# A minibinder for an Exiguobacterium WYL domain-containing protein

The target was a WYL domain-containing protein from Exiguobacterium.

Target sequence: MREELLRWMRSGQVTEMVYVDRHGTFSERRVKLIKVQGEYVVAWDLNKQARRTFRIEQVLACLPINERFRKRKAEIG

Starting binder: SNNAADRAIDKAIDGALAEMSPAQQIALLERNMKHIERLIRKRPSQEAFYRRVYRKLRRKRRRAVAKLAQ

Folding the sequences together gives this model.
């Protein structure tokens, strides 16, 4: 997981992150990764317009949305 | 590997479940299962991963239901 977060952070791509919080609740957020530091990743949450800190071990998936964004843009009539 | 990802998911969920009654566990697991179903529809390229997570949540829910039956 850490290596993928570093890859997306270096590329500057917007990603969709699936995260499990301390209460066991799944969430999905569109984020731009800012930095990876220790056991944490700091990101800008595009929906909440806020800086958030996530524990890396609680990140279930983090994938770029550029391909979907490009495909969705092409499909918008 | 897939084993490492599976262990990380189990650790996160089981940690939360450990502080819950069986009824609370079922409510959480059902909510998360509905969330995963939505992710399968939104992310077809990740379907195999999300179906594996879904099956894991379903097994945990079956165990919690069994606790209520006793």
């Amino acid at each position: 997981m850490r290596e993928e977060l570093l890859r997306w952070m270096r590329s500057g791509q917007v990603t969709e992150m699936v995260y499990v919080d301390r209460h066991g609740t799944f969430s999905e957020r569109r984020v731009k990764l800012i930095k990876v530091q220790g056991e944490y990743v700091v990101a800008w949450d595009l929906n909440k317009q806020a800086r958030r800190t996530f524990r890396i071990e609680q990140v279930l998936a983090c994938l770029p949305i550029n391909e979907r964004f490009r495909k969705r843009k092409a499909e918008i009539g | 590997s897939n084993n490492a990802a599976d262990r990380a998911i189990d650790k996160a969920i089981d940690g939360a479940l450990a502080e819950m009654s069986p009824a609370q566990q079922i409510a959480l697991l059902e909510r998360n299962m509905k969330h995963i179903e939505r992710l399968i529809r939104k992310r077809p390229s990740q379907e195999a991963f999300y179906r594996r997570v879904y099956r894991k949540l379903r097994r945990k829910r079956r165990r919690a239901v069994a606790k209520l039956a006793q």

Every structure and every effect on binding described here is a computational prediction, not a measurement.

## Helix 2 and its neighbours

The first mutant combined K to I at position 11 with N to I at position 32, which rendered the modelled binder far less sticky than the starting design, our initial reference. K11 on helix 1 had formed a salt bridge with target E57, while N32 on helix 2 had hydrogen-bonded to the backbone of target G24 and F26. An isoleucine side chain can do neither, though with no reliable pose I could not apportion the damage.

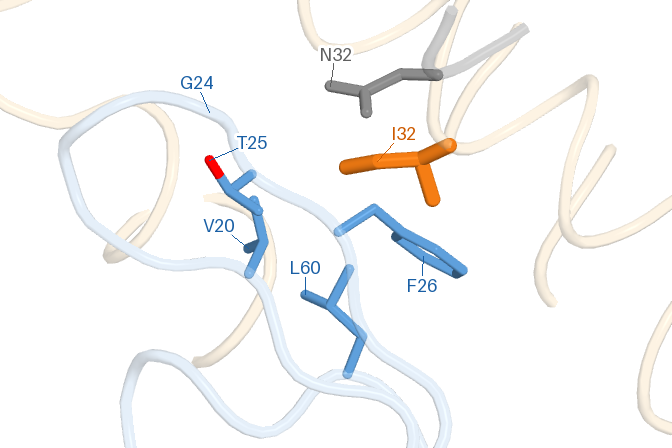
N to I at position 32 beside target G24, T25 and F26, with the old side chain gray, the new one orange and target residues blue. Only one of the repeated predictions is pictured each time, with dashes for its possible hydrogen bonds; only those that persist from model to model count as bonds in the text.

L to E at position 39 seemed to diminish predicted affinity sharply. The leucine, on helix 2, had rested against target V18 and E28. The mutant could not be placed with confidence, plausibly because it removed nonpolar cover from the valine and brought one carboxylate up to another.

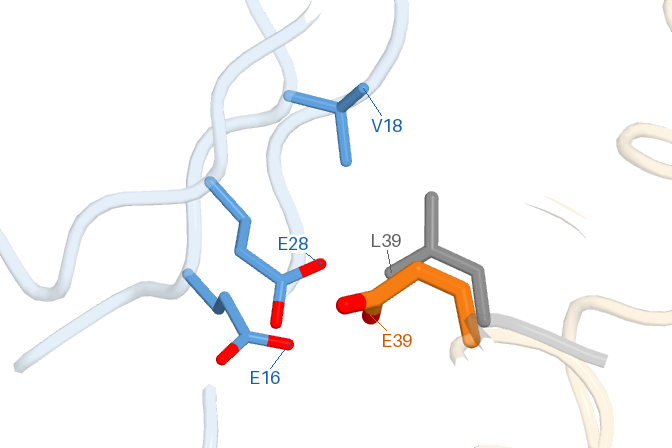
L to E at position 39, overlaid on the reference pose, with target E16, V18 and E28.

Under L to F at position 28 and R to N at position 43, computed affinity moved steeply downward. Binder L28 had lain against target G24, and R43, in the loop after helix 2, had paired with target E16 while sitting close to the like-charged target R68. No convincing complex emerged, so the added bulk and the lost charge were both suspects.

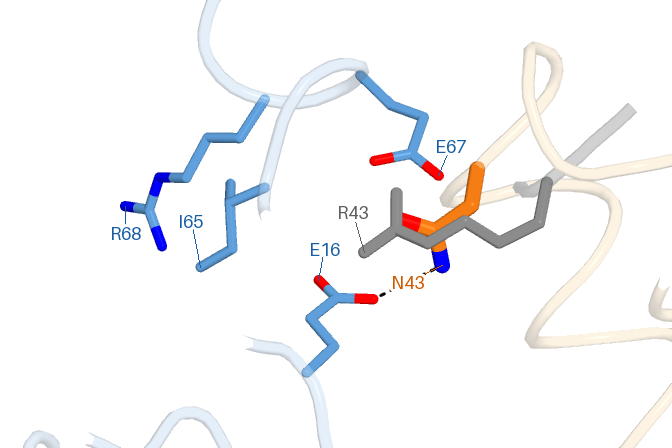
R to N at position 43, with target E16, I65, E67 and R68.

Against the reference, R to P at position 31 lost heavily on predicted binding. R31 had made no persistent target contact, yet the mutant had no dependable pose. Proline lacks the amide hydrogen that a helix needs, so I suspect it distorted helix 2 right beside N32.

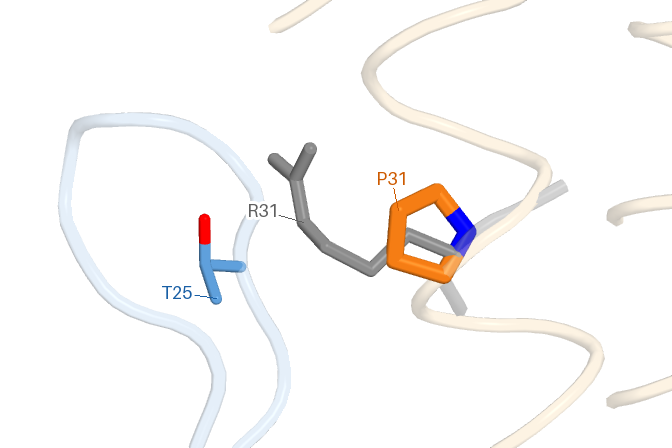
R to P at position 31, overlaid on the reference pose, with target T25.

## Along the target backbone from G24 to F26

With N to Q at position 32, binding was predicted to be poorer. Glutamine keeps the amide that had engaged the backbone of target G24 and F26, but carries it one methylene further out. The pose became uncertain, suggesting that reach mattered as well as chemistry.

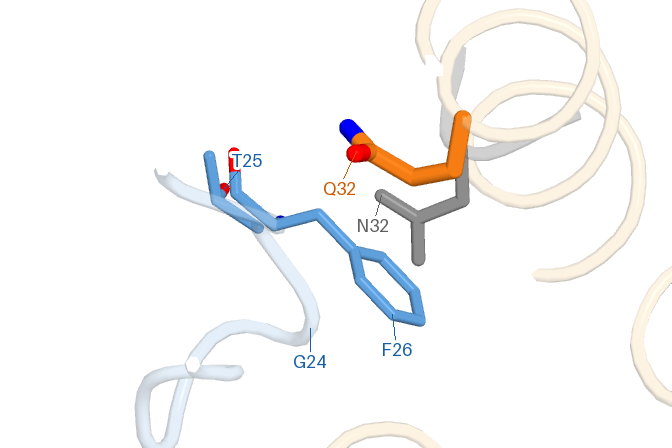
N to Q at position 32, with target G24, T25 and F26.

N to E at position 32 rendered the binder less sticky in the model, and its placement was again unresolved. Glutamate is longer than asparagine, and its charged side chain cannot donate a hydrogen bond, which probably suited the target backbone poorly.

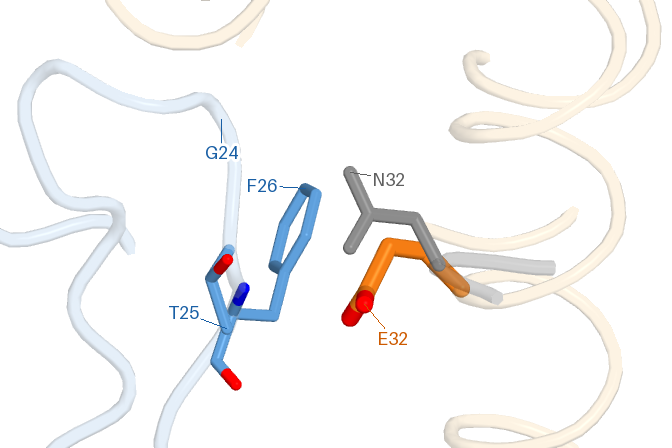
N to E at position 32, with target G24, T25 and F26.

K to A at position 11, together with L to Y at position 28, seemed to diminish predicted affinity. A11 gave up the salt bridge to target E57, while Y28 stayed against target G24 and added a hydrogen bond to its backbone. The binder shifted, however: N32 lost its bond to target G24, and H35 lost its bond to target E28 and its packing against target S27. New links from R43 to target E28 and from Q46 to target E16 apparently did not compensate, and R43 also approached the positive target R30. Either substitution could have caused the shift.

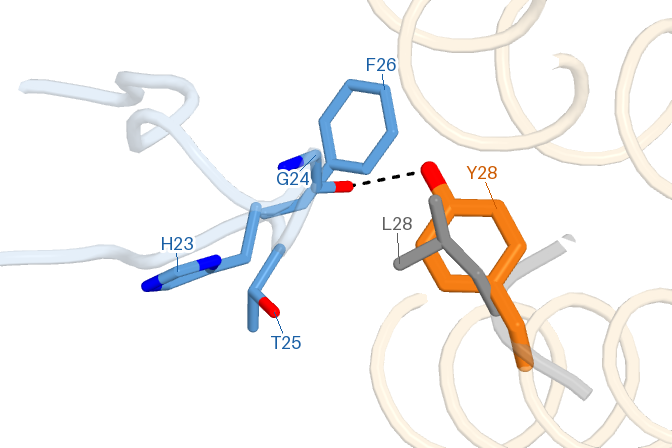
L to Y at position 28, with target H23, G24, T25 and F26.

Under N to Y at position 32, computed affinity fell a long way. No trustworthy pose remained, and I inferred that a phenol ring could not fit where the small amide had tucked against target F26 and the adjoining backbone.

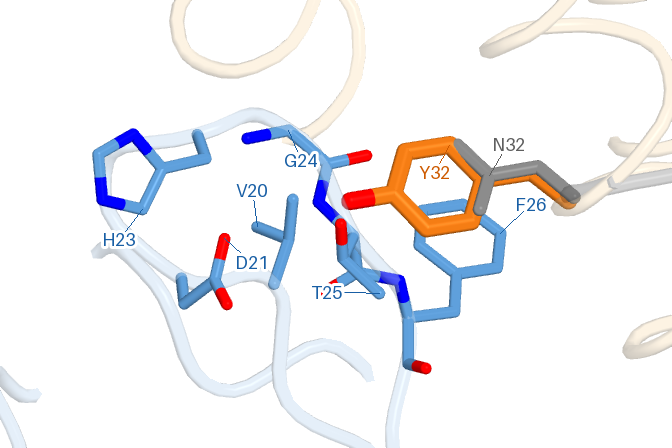
N to Y at position 32, overlaid on the reference pose, with target V20, G24 and F26.

Against the reference, M to H at position 20 plus N to H at position 32 lost on predicted binding. M20, in a binder loop, had only grazed target H23. Histidine can form hydrogen bonds, but its ring may not have reproduced the geometry of N32. With paired substitutions and an uncertain pose, that remained a guess.

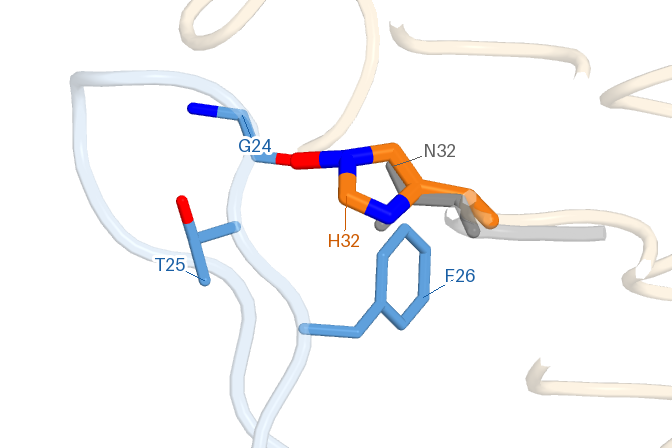
N to H at position 32, with target G24, T25 and F26.

When N to F at position 32 was made alongside R to H at position 38, binding was expected to be much poorer. Binder R38 had no lasting target contact, whereas phenylalanine at 32 removed the group that bonded to the target backbone. That made position 32 the likelier cause, although there was no reliable complex to inspect.

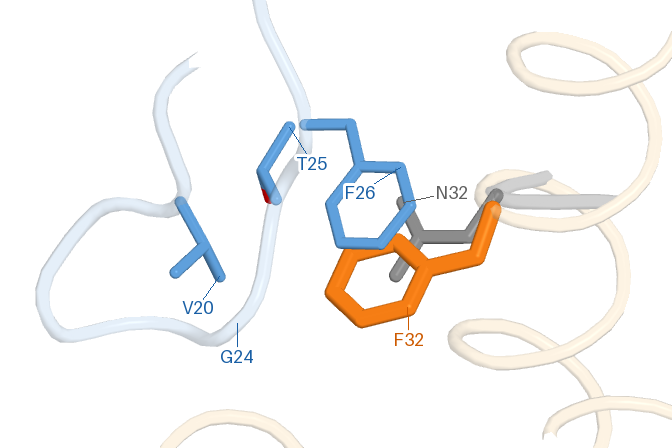
N to F at position 32, overlaid on the reference pose, with target V20, G24 and F26.

N to W at position 32 rendered the modelled binder far less sticky, with no settled pose. The indole was presumably much too large to stand in for the amide beside target G24 and F26. The starting design remained the reference.

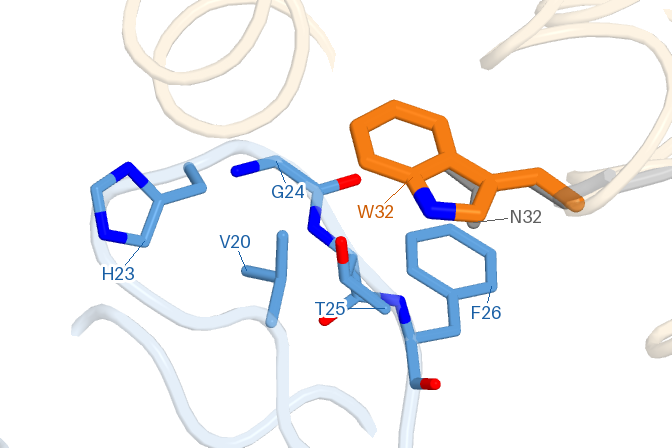
N to W at position 32, overlaid on the reference pose, with target H23, G24 and F26.

## Helices 1 and 2 over the target's strands

A to I at position 12, with Y to F at position 50, seemed to enhance predicted affinity. On helix 1, A12 had touched only target V20, and I12 reached target R22 and Q58 as well. Position 50, on helix 3, brushed target V18 and A61 with either ring. Binder A8 gained contact with target E57, while K11 lost its salt bridge there and I13 left target F26. Fuller packing at 12 was an attractive explanation, but neither substitution was tested alone. Both went into the new reference.

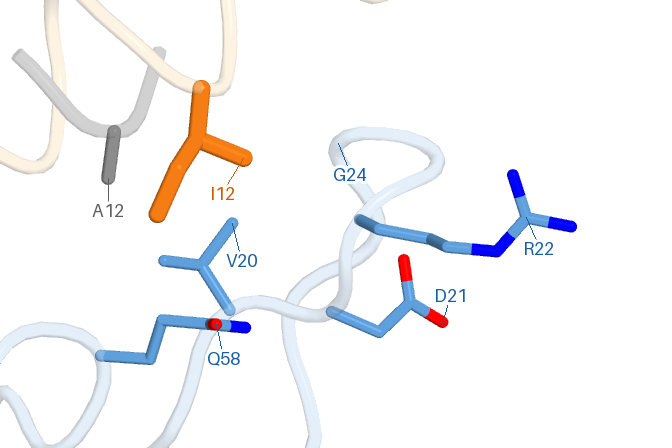
A to I at position 12, with target V20, R22 and Q58.

Under A to K at position 8 and N to Y at position 32, computed affinity dropped sharply, and the binder could not be reliably placed. A8 had sat against target E57, where a lysine might have found a charge partner. Tyrosine at 32 had already been very costly alone and probably sufficed to explain the loss.

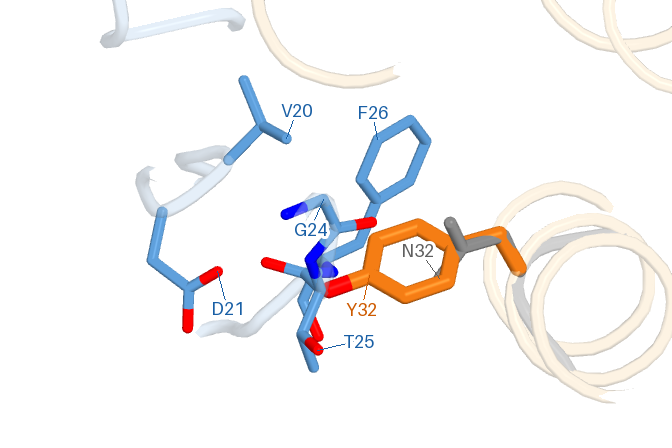
N to Y at position 32, overlaid on the reference pose, with target D21, G24 and F26.

Against the reference, H to F at position 35 won on predicted binding and was carried forward. This helix 2 histidine had hydrogen-bonded to target E28 and the backbone of target F26. Phenylalanine gave up those bonds but still lay across target F26, S27 and E28. Meanwhile I13 regained target F26, F50 settled against target V18, and R43 paired with target E28, which L39 no longer touched. Perhaps the histidine's bonds had barely repaid the cost of shedding water, so that a nonpolar ring served better.

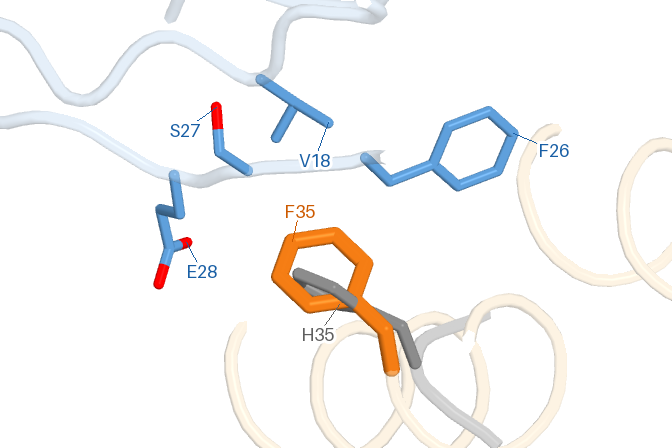
H to F at position 35, with target V18, F26, S27 and E28.

With A to L at position 8 and F to Y at position 35, binding was predicted to be much poorer. L8 still touched target E57, and Y35 kept the ring's contacts while adding a hydrogen bond to the backbone of target E28. The contacts did not explain so large a loss, nor show which substitution caused it.

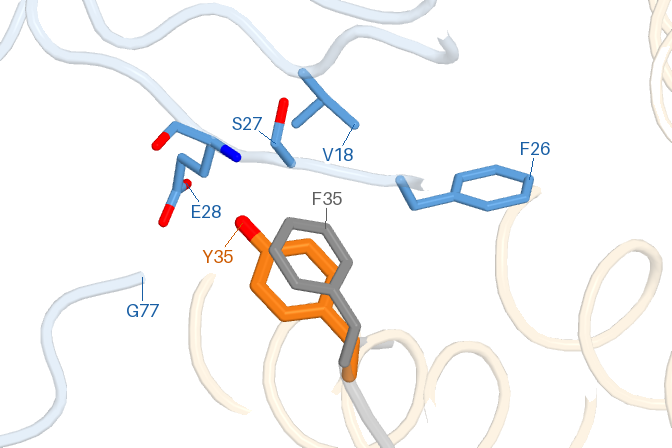
F to Y at position 35, with target V18, F26, S27 and E28.

## The loop, helix 3 and the rim

R to N at position 43, this time alone, left the modelled binder about as sticky as before and was not kept. In this reference, R43 had contacted target E16 and R68 and formed a salt bridge with target E28. N43 instead hydrogen-bonded to target R68, and F50 lost its packing against target V18. The arginine thus looked dispensable, which cast suspicion on F28 in the earlier pairing, although the background had since changed.

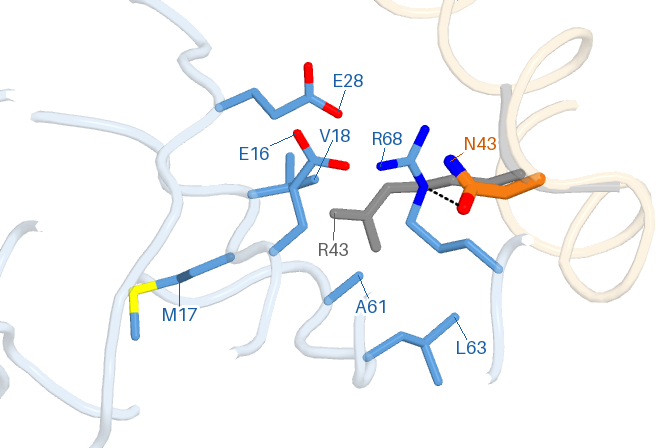
R to N at position 43, with target E16, E28 and R68.

Q to L at position 46 seemed to enhance predicted affinity, and this mutant became the reference. On helix 3, the glutamine had leaned on target L63, whereas leucine covered target A61 too. Binder F50 also gained packing against target L60 and A61, though I13 slipped off target F26 and R43 lost its bond to the backbone of target E16. A nonpolar side chain probably matched this hydrophobic stretch of strand better than an amide.

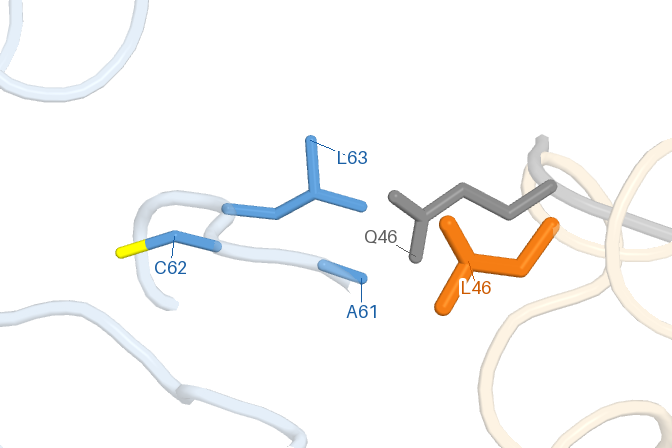
Q to L at position 46, with target A61, C62 and L63.

Under A to S at position 8 and R to I at position 31, computed affinity hardly moved, and the reference stood. S8 made a hydrogen bond to the backbone of target E57, while I31 lost the one that R31 had by then formed with target T25. The effects may have cancelled, or both may have been small.

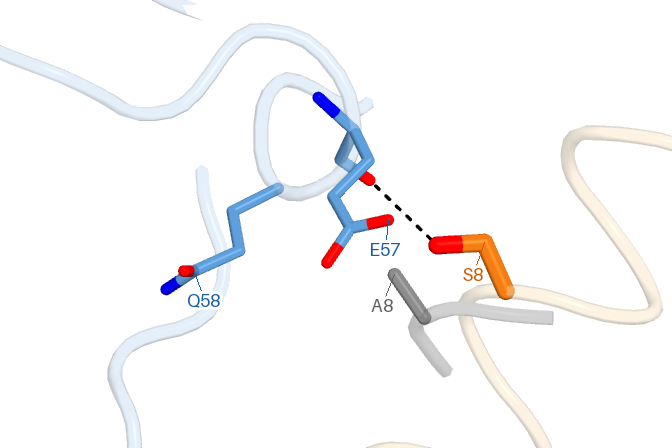
A to S at position 8, with target E57 and Q58.

## The interface as a whole

The best design carried A to I at position 12, H to F at position 35, Q to L at position 46 and Y to F at position 50. Its predicted binding was far better than that of the start, and its interface was modelled with confidence.

Final binder: SNNAADRAIDKIIDGALAEMSPAQQIALLERNMKFIERLIRKRPSLEAFFRRVYRKLRRKRRRAVAKLAQ

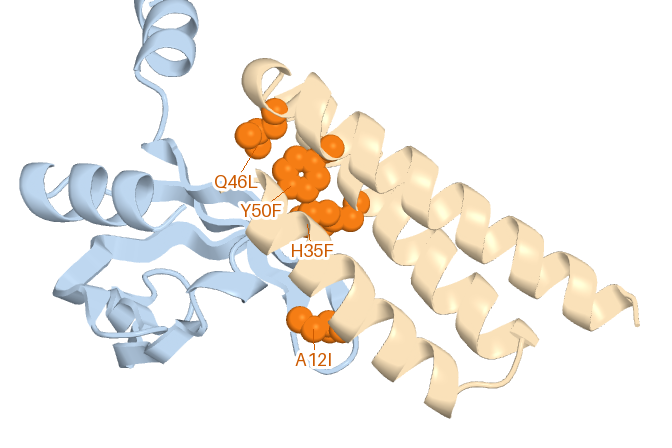
The final complex, with the target pale blue, the binder pale orange and side chains that differ from the start as orange spheres.

The predictions favored a precise polar anchor surrounded by nonpolar packing. The anchor was asparagine at binder position 32, bonded to the backbone of target G24 and F26. Every mutant that replaced it fared worse, those bearing glutamine, glutamate or histidine less severely than those bearing isoleucine or a larger aromatic ring.

Around it, they favored phenylalanine at 35 across target F26 to E28, leucine at 39 on target V18, and leucine at 46 on target A61 and L63. Isoleucine at 12, against target V20 and Q58, and phenylalanine at 50, against target V18, L60 and A61, were favored as a pair. Binder I36, V53 and L57 also enclosed target F26 but were never varied. The rim appeared more forgiving, accepting asparagine at 43, or serine at 8 with isoleucine at 31.

The predictions argued against proline within helix 2 and glutamate at 39. They also disfavored aromatic rings at 28 and the combination of leucine at 8 with tyrosine at 35, though that evidence came only from paired substitutions. Beyond the anchor, predicted gains went with better hydrophobic coverage of the target's strands more than with added hydrogen bonds.